Single changes to a minibinder against 2-ODD-C23.2

The target was homoarginine-6-hydroxylase 2-ODD-C23.2 from Arabidopsis thaliana.

Target sequence: MVIYHRKVVFTYVRAKRFYHFLNIEMVTDFKSLLPVIDISPLLAKCDDFDMAEDAGVVEVVGKLDRACRDVGFFYVIGHGISDDLINKVKEMTHQFFELPYEEKLKIKITPTAGYRGYQRIGVNFTSGKQDMHEAIDCYREFKQGKHGDIGKVLEGPNQWPGNPQEYKDLMEKYIKLCTDLSRNILRGISLALGGSPYEFEGKMLRDPFWVMRIIGYPGVNQENVIGCGAHTDYGLLTLINQDDDKTALQVKNVDGDWIPAIPIPGSFICNIGDMLTILSNGVYQSTLHKVINNSPKYRVCVAFFYETNFEAEVEPLDIFKEKHPRKETSQVAKRVVYGQHLINKVLTTFANLVENS

Starting binder sequence: SEELIKQADWLLLDVKKLILYARMLMEQGDLEEARRLLQEATELINKAQEIVDRALKLNPDSEEAKRLLEEVKKAIDRLEQLLEEIKN

Co-folded model of the target and the binder:
Amino acid sequence: MVIYHRKVVFTYVRAKRFYHFLNIEMVTDFKSLLPVIDISPLLAKCDDFDMAEDAGVVEVVGKLDRACRDVGFFYVIGHGISDDLINKVKEMTHQFFELPYEEKLKIKITPTAGYRGYQRIGVNFTSGKQDMHEAIDCYREFKQGKHGDIGKVLEGPNQWPGNPQEYKDLMEKYIKLCTDLSRNILRGISLALGGSPYEFEGKMLRDPFWVMRIIGYPGVNQENVIGCGAHTDYGLLTLINQDDDKTALQVKNVDGDWIPAIPIPGSFICNIGDMLTILSNGVYQSTLHKVINNSPKYRVCVAFFYETNFEAEVEPLDIFKEKHPRKETSQVAKRVVYGQHLINKVLTTFANLVENS
Amino acid sequence: SEELIKQADWLLLDVKKLILYARMLMEQGDLEEARRLLQEATELINKAQEIVDRALKLNPDSEEAKRLLEEVKKAIDRLEQLLEEIKN
């Protein structure tokens, strides 16, 4: 497979040169490769009975539909979360990851900690390739027994850093804001699919689970270091808060090309996940993306994953089956049990972590 | 109090869906089914109001409960408006 490996490396070098060429043109032209969507008209009306009829909402919904049918990634501006809070989340995350290794290990991931906590550099793999990052895994907390035997492995509190001291309070505030923002974006996406605003707030969706991965990518002296291998996200919607001065996230477009997600200060990067693909009856497709590191500087990314209810049996919604019928197919629509899949991933990830320690 | 706020918010969401569907049925001329949905929405909004009142008794300074009370009042007004339109 030497030829295959050289072909992949050659493709990255070509994409890097193309990115530099586009960056020069974009400076003269100020074009973005991903859509930038101001959602403030949506947020202004998202609680109103008449939101679907508001001209500003209709315009945002049109932009969401185009973005989700095309690349499945977009920048979100006008989201109402202060720049100060967004930046402080990254600043405090930098402070934690700068601590000595033994200090970070005080909150290491363990089964008794509900599989929540710190993971050191080099223990995560995607598609058999090592991911060069460190992370803190956090999950929604829930009462003991709420999710039955399946949920027992995730019971217990998140392990927040004690240094900086205000980290927990900051992140809990941030999580609430991201949950509310994600819900409101999903109302726009529901309208874009031709449903009511509330199709993603049905009985099995209205009490969403969430996942947060707080990720640090060490600086590298080599080109094309894999920070995170290519994958799709599992849930409904992802909000990405990343450092503004490095471009490392790459997104696979509908033509099969990897394009850079250039940071825009004050924005979130937002993308759709596998559960949204299922719920939309395949109208919106989750998007392959990866992180390729070429910078000597440390880079932080805080990823918030808005999911279904833990117990959700996920299948295409009836309204979207009716509105967007699939042609005759031998494919059987699979019911996916979100919580079981999440637990299986958690246990597999931890087993690999222990194996590679 | 947080659990009461969540329950009221979910009831209000259900009311908003019922109002939407009732308006669609009224436009189609199916006034009997529209009235049935509006009556169901009225039952749910009255339950939501009771829950919000309980949340405010537990924490009178809750900004979320105050916000929900305002939304419940708007929903009641909207339901009264739509039920009156059906009569005419």
């Amino acid at each position: 497979m030497v030829i295959y490996h050289r072909k992949v490396v050659f493709t990255y070098v070509r994409a890097k040169r193309f990115y530099h060429f586009l960056n020069i043109e974009m400076v003269t032209d100020f074009k973005s490769l991903l859509p930038v969507i101001d959602i403030s008209p949506l947020l202004a009306k998202c609680d109103d009975f008449d939101m679907a009829e508001d001209a500003g909402v209709v315009e945002v919904v049109g932009k969401l539909d185009r973005a989700c049918r095309d690349v499945g990634f977009f920048y979100v501006i006008g989201h109402g979360i202060s720049d100060d809070l967004i930046n402080k989340v990254k600043e405090m995350t930098h402070q934690f990851f700068e601590l000595p290794y033994e200090e970070k290990l005080k909150i290491k991931i363990t089964p008794t900690a509900g599989y929540r906590g710190y993971q050191r550099i080099g223990v995560n793999f995607t598609s058999g390739k090592q991911d060069m990052h460190e992370a803190i895994d956090c999950y929604r907390e829930f009462k003991q027994g709420k999710h039955g035997d399946i949920g027992k492995v995730l019971e217990g509190p998140n392990q927040w850093p004690g240094n900086p001291q205000e980290y927990k309070d900051l992140m809990e505030k941030y999580i609430k804001l991201c949950t509310d923002l994600s819900r409101n974006i999903l109302r726009g996406i529901s309208l874009a699919l031709g449903g009511s605003p509330y199709e993603f707030e049905g009985k099995m969706l209205r009490d969403p689970f969430w996942v947060m991965r707080i990720i640090g990518y060490p600086g590298v002296n080599q080109e094309n270091v894999i920070g995170c291998g290519a994958h799709t996200d599992y849930g409904l919607l992802t909000l990405i808060n990343q450092d503004d001065d490095k471009t490392a996230l790459q997104v696979k477009n509908v033509d099969g090309d990897w394009i850079p997600a250039i940071p825009i200060p004050g924005s979130f990067i937002c993308n759709i996940g596998d559960m949204l693909t299922i719920l939309s009856n395949g109208v919106y497709q989750s998007t392959l993306h990866k992180v390729i590191n070429n910078s000597p500087k440390y880079r932080v990314c805080v990823a918030f994953f808005y999911e279904t209810n833990f117990e959700a049996e996920v299948e295409p919604l009836d309204i979207f089956k009716e509105k967007h019928p699939r042609k005759e197919t031998s494919q059987v629509a699979k019911r996916v049990v979100y919580g079981q899949h999440l637990i299986n991933k958690v246990l597999t990830t931890f087993a690999n972590l222990v194996e590679n320690s | 109090s947080e659990e009461l706020i969540k329950q009221a918010d979910w009831l209000l969401l259900d009311v908003k869906k019922l109002i939407l569907y009732a308006r669609m049925l009224m436009e189609q001329g199916d006034l009997e089914e529209a009235r049935r949905l509006l009556q169901e929405a009225t039952e749910l909004i009255n339950k939501a109001q009771e829950i919000v009142d309980r949340a405010l008794k537990l924490n009178p300074d809750s900004e979320e409960a105050k916000r929900l009370l305002e939304e419940v009042k708007k929903a009641i007004d909207r339901l009264e408006q739509l039920l009156e339109e059906i009569k005419n």

All structures and binding effects described here were predicted by computation, and none was measured.

Mutant 1. With L13->T in helix 1, the binder's predicted association with the target seemed to hold. The leucine had rested against the target's Y198 and E201, and the smaller threonine kept both neighbours. Elsewhere, binder Y21 gained contact with target S196 and a hydrogen bond to target E199, binder E27 approached the like-charged target E53, and binder A75 left target F49. A small, branched, partly polar side chain was apparently acceptable here. The starting design remained the reference, the best design so far and the basis for the next mutant.

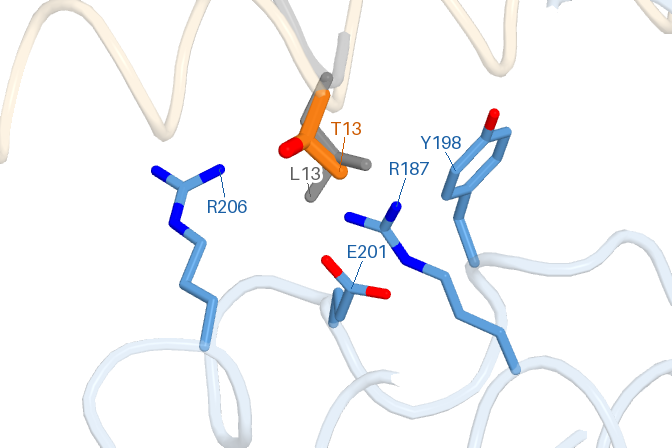
L13->T near target R187, Y198, E201 and R206, with the old side chain in gray, the new one in orange and target residues in blue. Throughout, dashed lines are the polar contacts of just the one model drawn; a bond that most other predictions lack is treated as absent in the text.

Mutant 2. When L13->A was applied to the binder, predicted binding went down sharply. Where leucine had met the target's Y198 and E201, no new contacts could be assigned, because the mutant could not be placed reliably. Alanine's methyl group was probably too short to cover that surface. The reference kept L13.

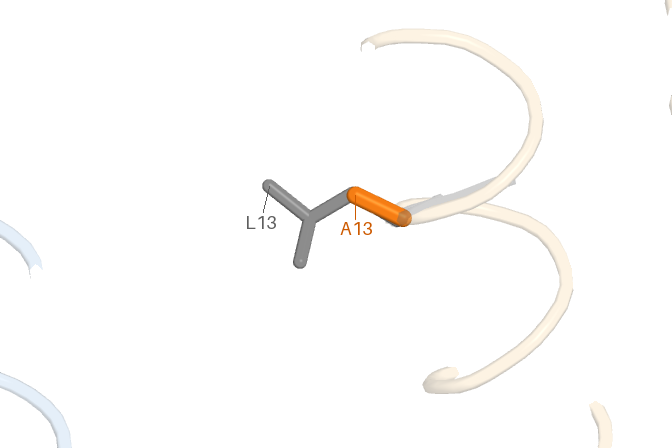
L13->A, with the old binder laid onto the new pose and no target residue near enough to draw.

Mutant 3. Where L13->Q was made, the binder's computed affinity fell steeply. This mutant also lacked a trustworthy docked position. Glutamine is close to leucine in size, but it is unbranched and ends in a polar amide, which may have made it a poor partner for the ring of target Y198. The change was dropped.

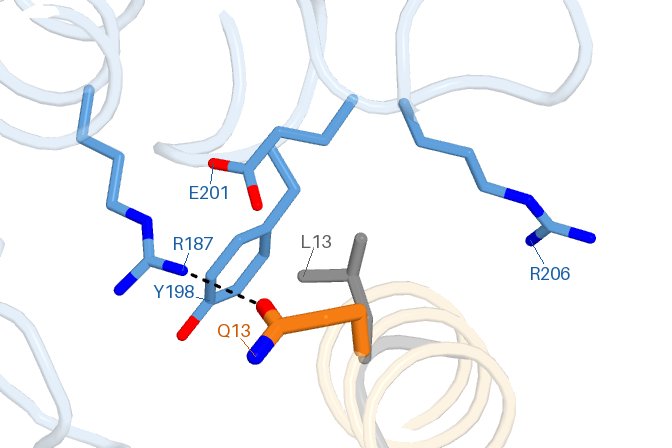
L13->Q beside target R187, Y198, E201 and R206.

Mutant 4. The binder with L13->V was expected to bind the target more avidly than the reference. Valine stayed against target Y198 and gave up leucine's contact with target E201. Binder K16 moved away from the like-charged target R187, and binder Y21 formed a hydrogen bond to target E199, although that bond had also appeared with threonine without a net benefit. Valine has nearly threonine's shape with a methyl in place of the hydroxyl, suggesting that the site favored a compact, branched, nonpolar group. This mutant became the reference.

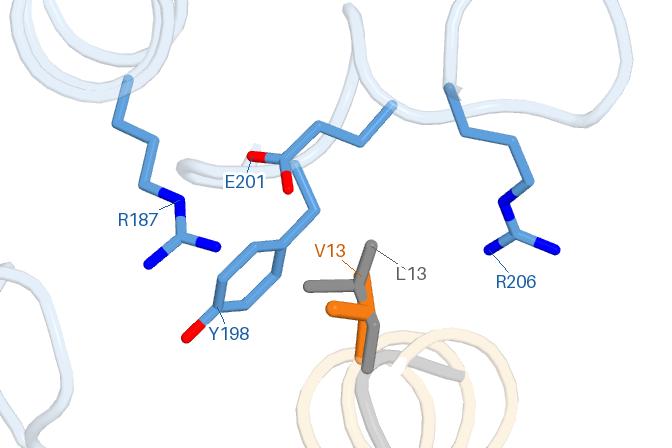
L13->V beside target R187, Y198, E201 and R206, with the old binder laid onto the new pose.

Mutant 5. With K17->G in helix 1, the modelled association seemed to deteriorate badly. In the reference, the lysine formed a salt bridge with target E199. The mutant sat differently on the target, with the glycine backbone hydrogen-bonded to target T348. Glycine offers no side chain and tends to destabilize helices, and either effect could have undermined the original arrangement. The reference kept K17.

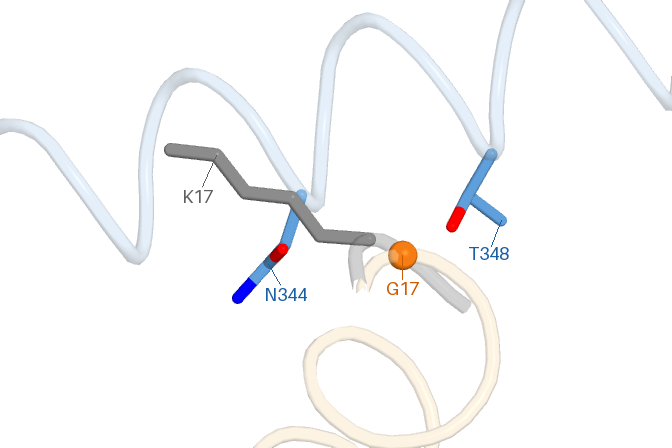
K17->G with target N344 and T348, the old binder superimposed on the new pose.

Mutant 6. When V13->F was applied, computed binding went down by a wide margin. Valine had lain against target Y198, whereas the mutant's placement was too uncertain for its contacts to be read. The phenyl ring was probably too bulky for a site that had accepted leucine, threonine and valine. V13 stayed.

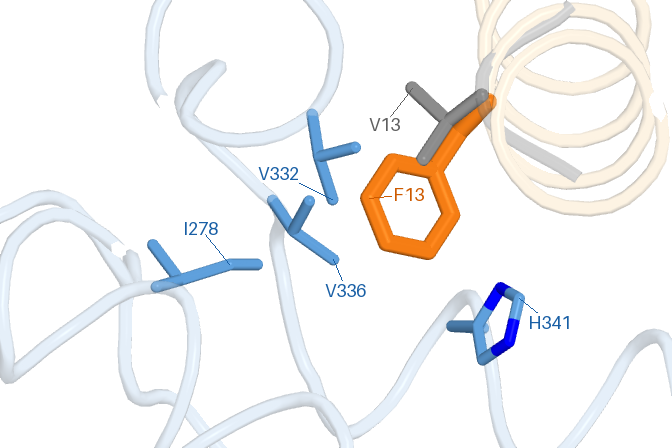
V13->F with target I278, V332, V336 and H341, the old binder superimposed on the new pose.

Mutant 7. Where K17->Y was made, the binder's predicted affinity climbed steeply. The lysine's salt bridge with target E199 gave way to tyrosine packing against target S196 and Y198. The gain came even though binder Y21 lost its hydrogen bond to target E199 and binder K16 again lay near target R187. A broad ring covering this target loop may have been worth more than an ion pair, which must compete with water. The mutant, carrying V13 and Y17, became the reference.

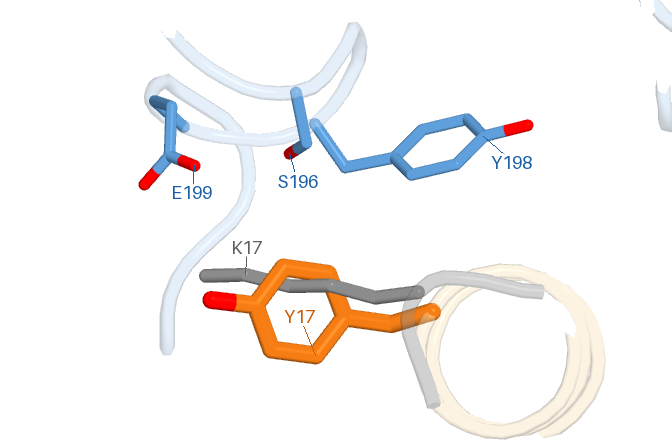
K17->Y beside target S196, Y198 and E199.

Mutant 8. The binder with L20->R, further along helix 1, was expected to bind far less avidly than the reference. Leucine had touched target S196, and arginine reached target P197 as well. However, binder R23 lost its salbridge partner, target E53, and binder R78 came away from target F49. Another positive charge one turn from binder R23 may have disturbed that neighbourhood, while suiting the uncharged loop segment poorly. The change was discarded.

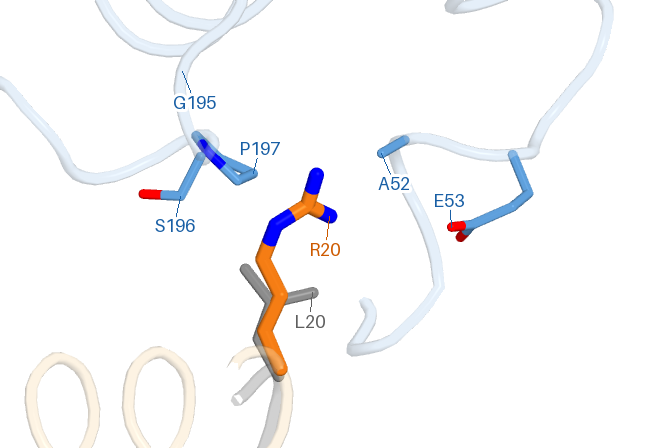
L20->R among target A52, E53, G195, S196 and P197.

Mutant 9. With R67->H in helix 3, the predicted association seemed to stay about level. The arginine had only grazed target D47, while histidine formed a hydrogen bond to it, and binder E64 came to rest against target K176. These additions brought no clear benefit, perhaps because such polar groups are served about as well by water. The reference kept R67.

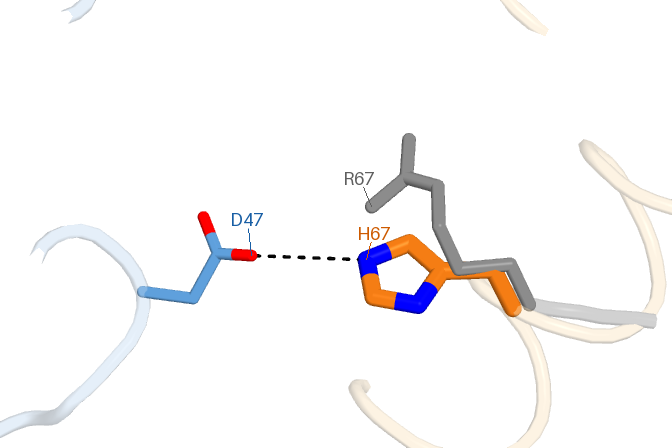
R67->H next to target D47.

Mutant 10. When K16->E was applied in helix 1, predicted binding dropped heavily. The lysine had donated a hydrogen bond to the backbone of target D47 and lain against target F49 and Y198. Reversing its charge might have looked attractive with target R187 nearby, but no dependable complex emerged. Glutamate is shorter and cannot donate that bond, so the lysine's contacts probably mattered more than its repulsion. K16 was retained.

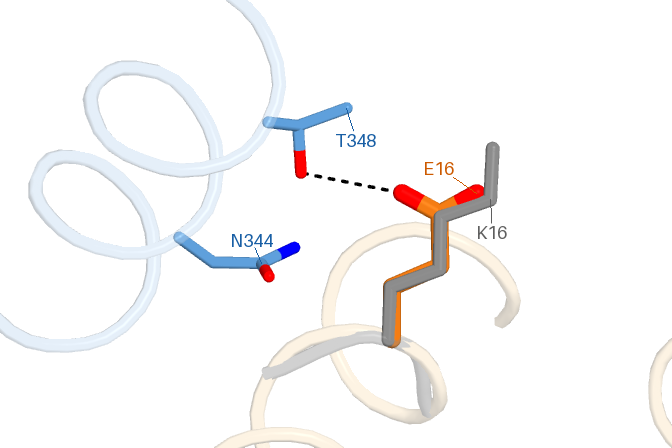
K16->E with target N344 and T348, the old binder laid onto the new pose.

Mutant 11. Where L20->F was made, the binder's modelled affinity climbed. Phenylalanine kept leucine's contact with target S196 and extended onto target P197. Binder Y21 took over from binder Y17 in packing against target S196, and formed hydrogen bonds to that serine's backbone and to target E199. Arginine had also reached the proline, so reach alone could not explain the gain. An uncharged aromatic face, a common partner for proline rings, was the likelier advantage. This mutant, with V13, Y17 and F20, became the reference.

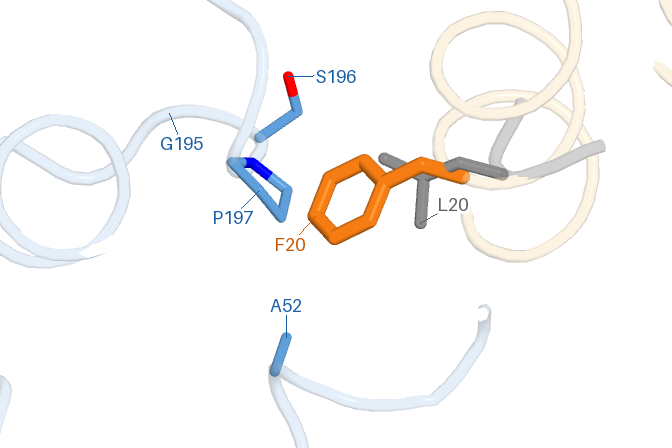
L20->F beside target A52, G195, S196 and P197.

Mutant 12. The binder with D9->W in helix 1 was expected to bind about as avidly as the reference. The aspartate's salt bridge with target R183 disappeared, and tryptophan merely brushed target D47 and R187. Binder K6 lost its salt bridge with target D207, binder W10 lost its hydrogen bond to the backbone of target R206, and binder F20 gained contact with target G195. The contacts did not explain why these losses cost so little. The reference kept D9.

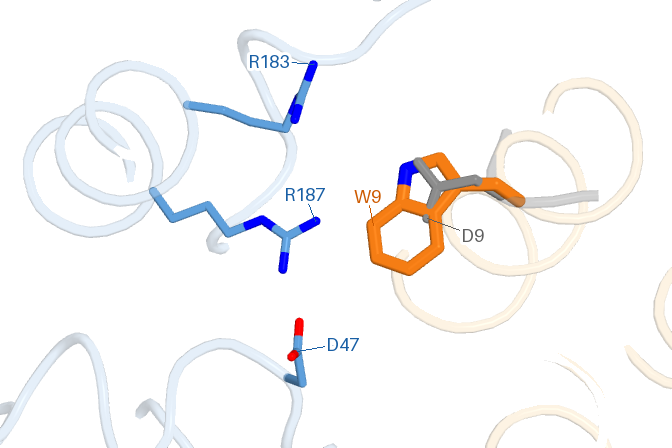
D9->W near target D47, R183 and R187.

Mutant 13. With R78->V in helix 3, the computed association seemed to hold. Valine preserved the arginine's packing against target F49 but not its salt bridge with target D50. Among other shifts, binder R23 traded its salt bridges with target D50 and E53 for a hydrogen bond to the backbone of target F49, and binder K6 lost its pairing with target D207. These ion pairs therefore appeared replaceable. The change was not carried forward.

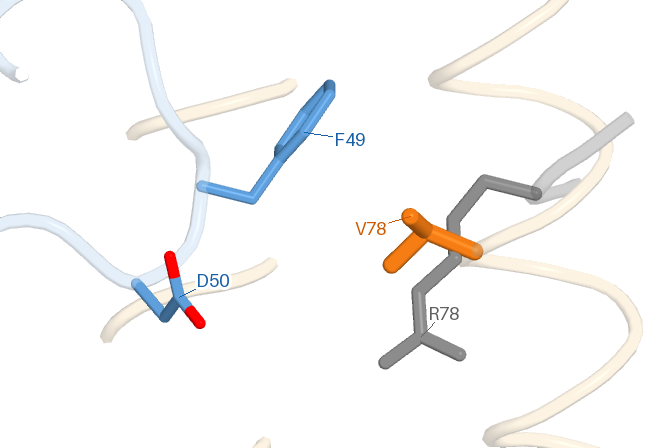
R78->V beside target F49 and D50.

Mutant 14. When V13->F was applied to the reference that now held Y17 and F20, predicted binding went down sharply. Valine had been lying against target Y198 and E201, whereas phenylalanine met target R183 instead. Binder D9 lost its salt bridge with that arginine, and binder K16 exchanged its hydrogen bond to the backbone of target D47 for a salt bridge with the same residue. As in mutant 6, the ring seemed too large for valine's place. The reference was unchanged.

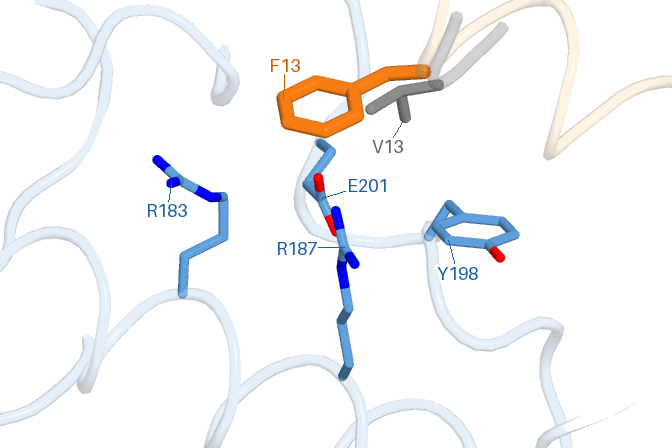
V13->F among target R183, R187, Y198 and E201.

The best design overall was mutant 11, which combined L13->V, K17->Y and L20->F and was predicted to bind far better than the starting binder.

Final binder sequence: SEELIKQADWLLVDVKYLIFYARMLMEQGDLEEARRLLQEATELINKAQEIVDRALKLNPDSEEAKRLLEEVKKAIDRLEQLLEEIKN

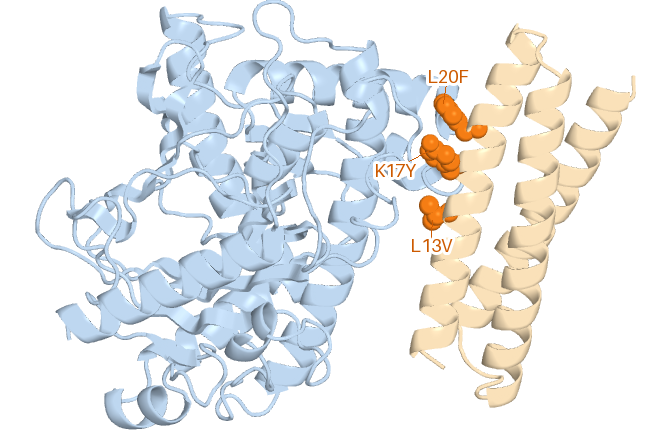
The whole final complex, with the target in pale blue, the binder in pale orange and the side chains that differ from the start as orange spheres.

The predictions favored a binder whose helix 1 covered the target loop from S196 to E201 and reached target F49. At binder position 13, they preferred compact, branched valine against target Y198, with leucine and threonine acceptable. They favored aromatic rings at binder positions 17 and 20, tyrosine against target Y198 and phenylalanine against target S196 and P197. They also favored keeping binder K16, which linked the backbone of target D47 with target F49 and Y198. Binder W10, D14, I19, Y21 and R23 made contacts too, but were never varied, so their preferences remained unknown.

The choices to avoid in the binder were alanine, glutamine or phenylalanine at 13, glutamate at 16, glycine at 17 and arginine at 20. The changes tried at binder positions 9, 67 and 78 made little difference, suggesting that predicted affinity depended more on well-fitted packing around target Y198 than on the surrounding salt bridges.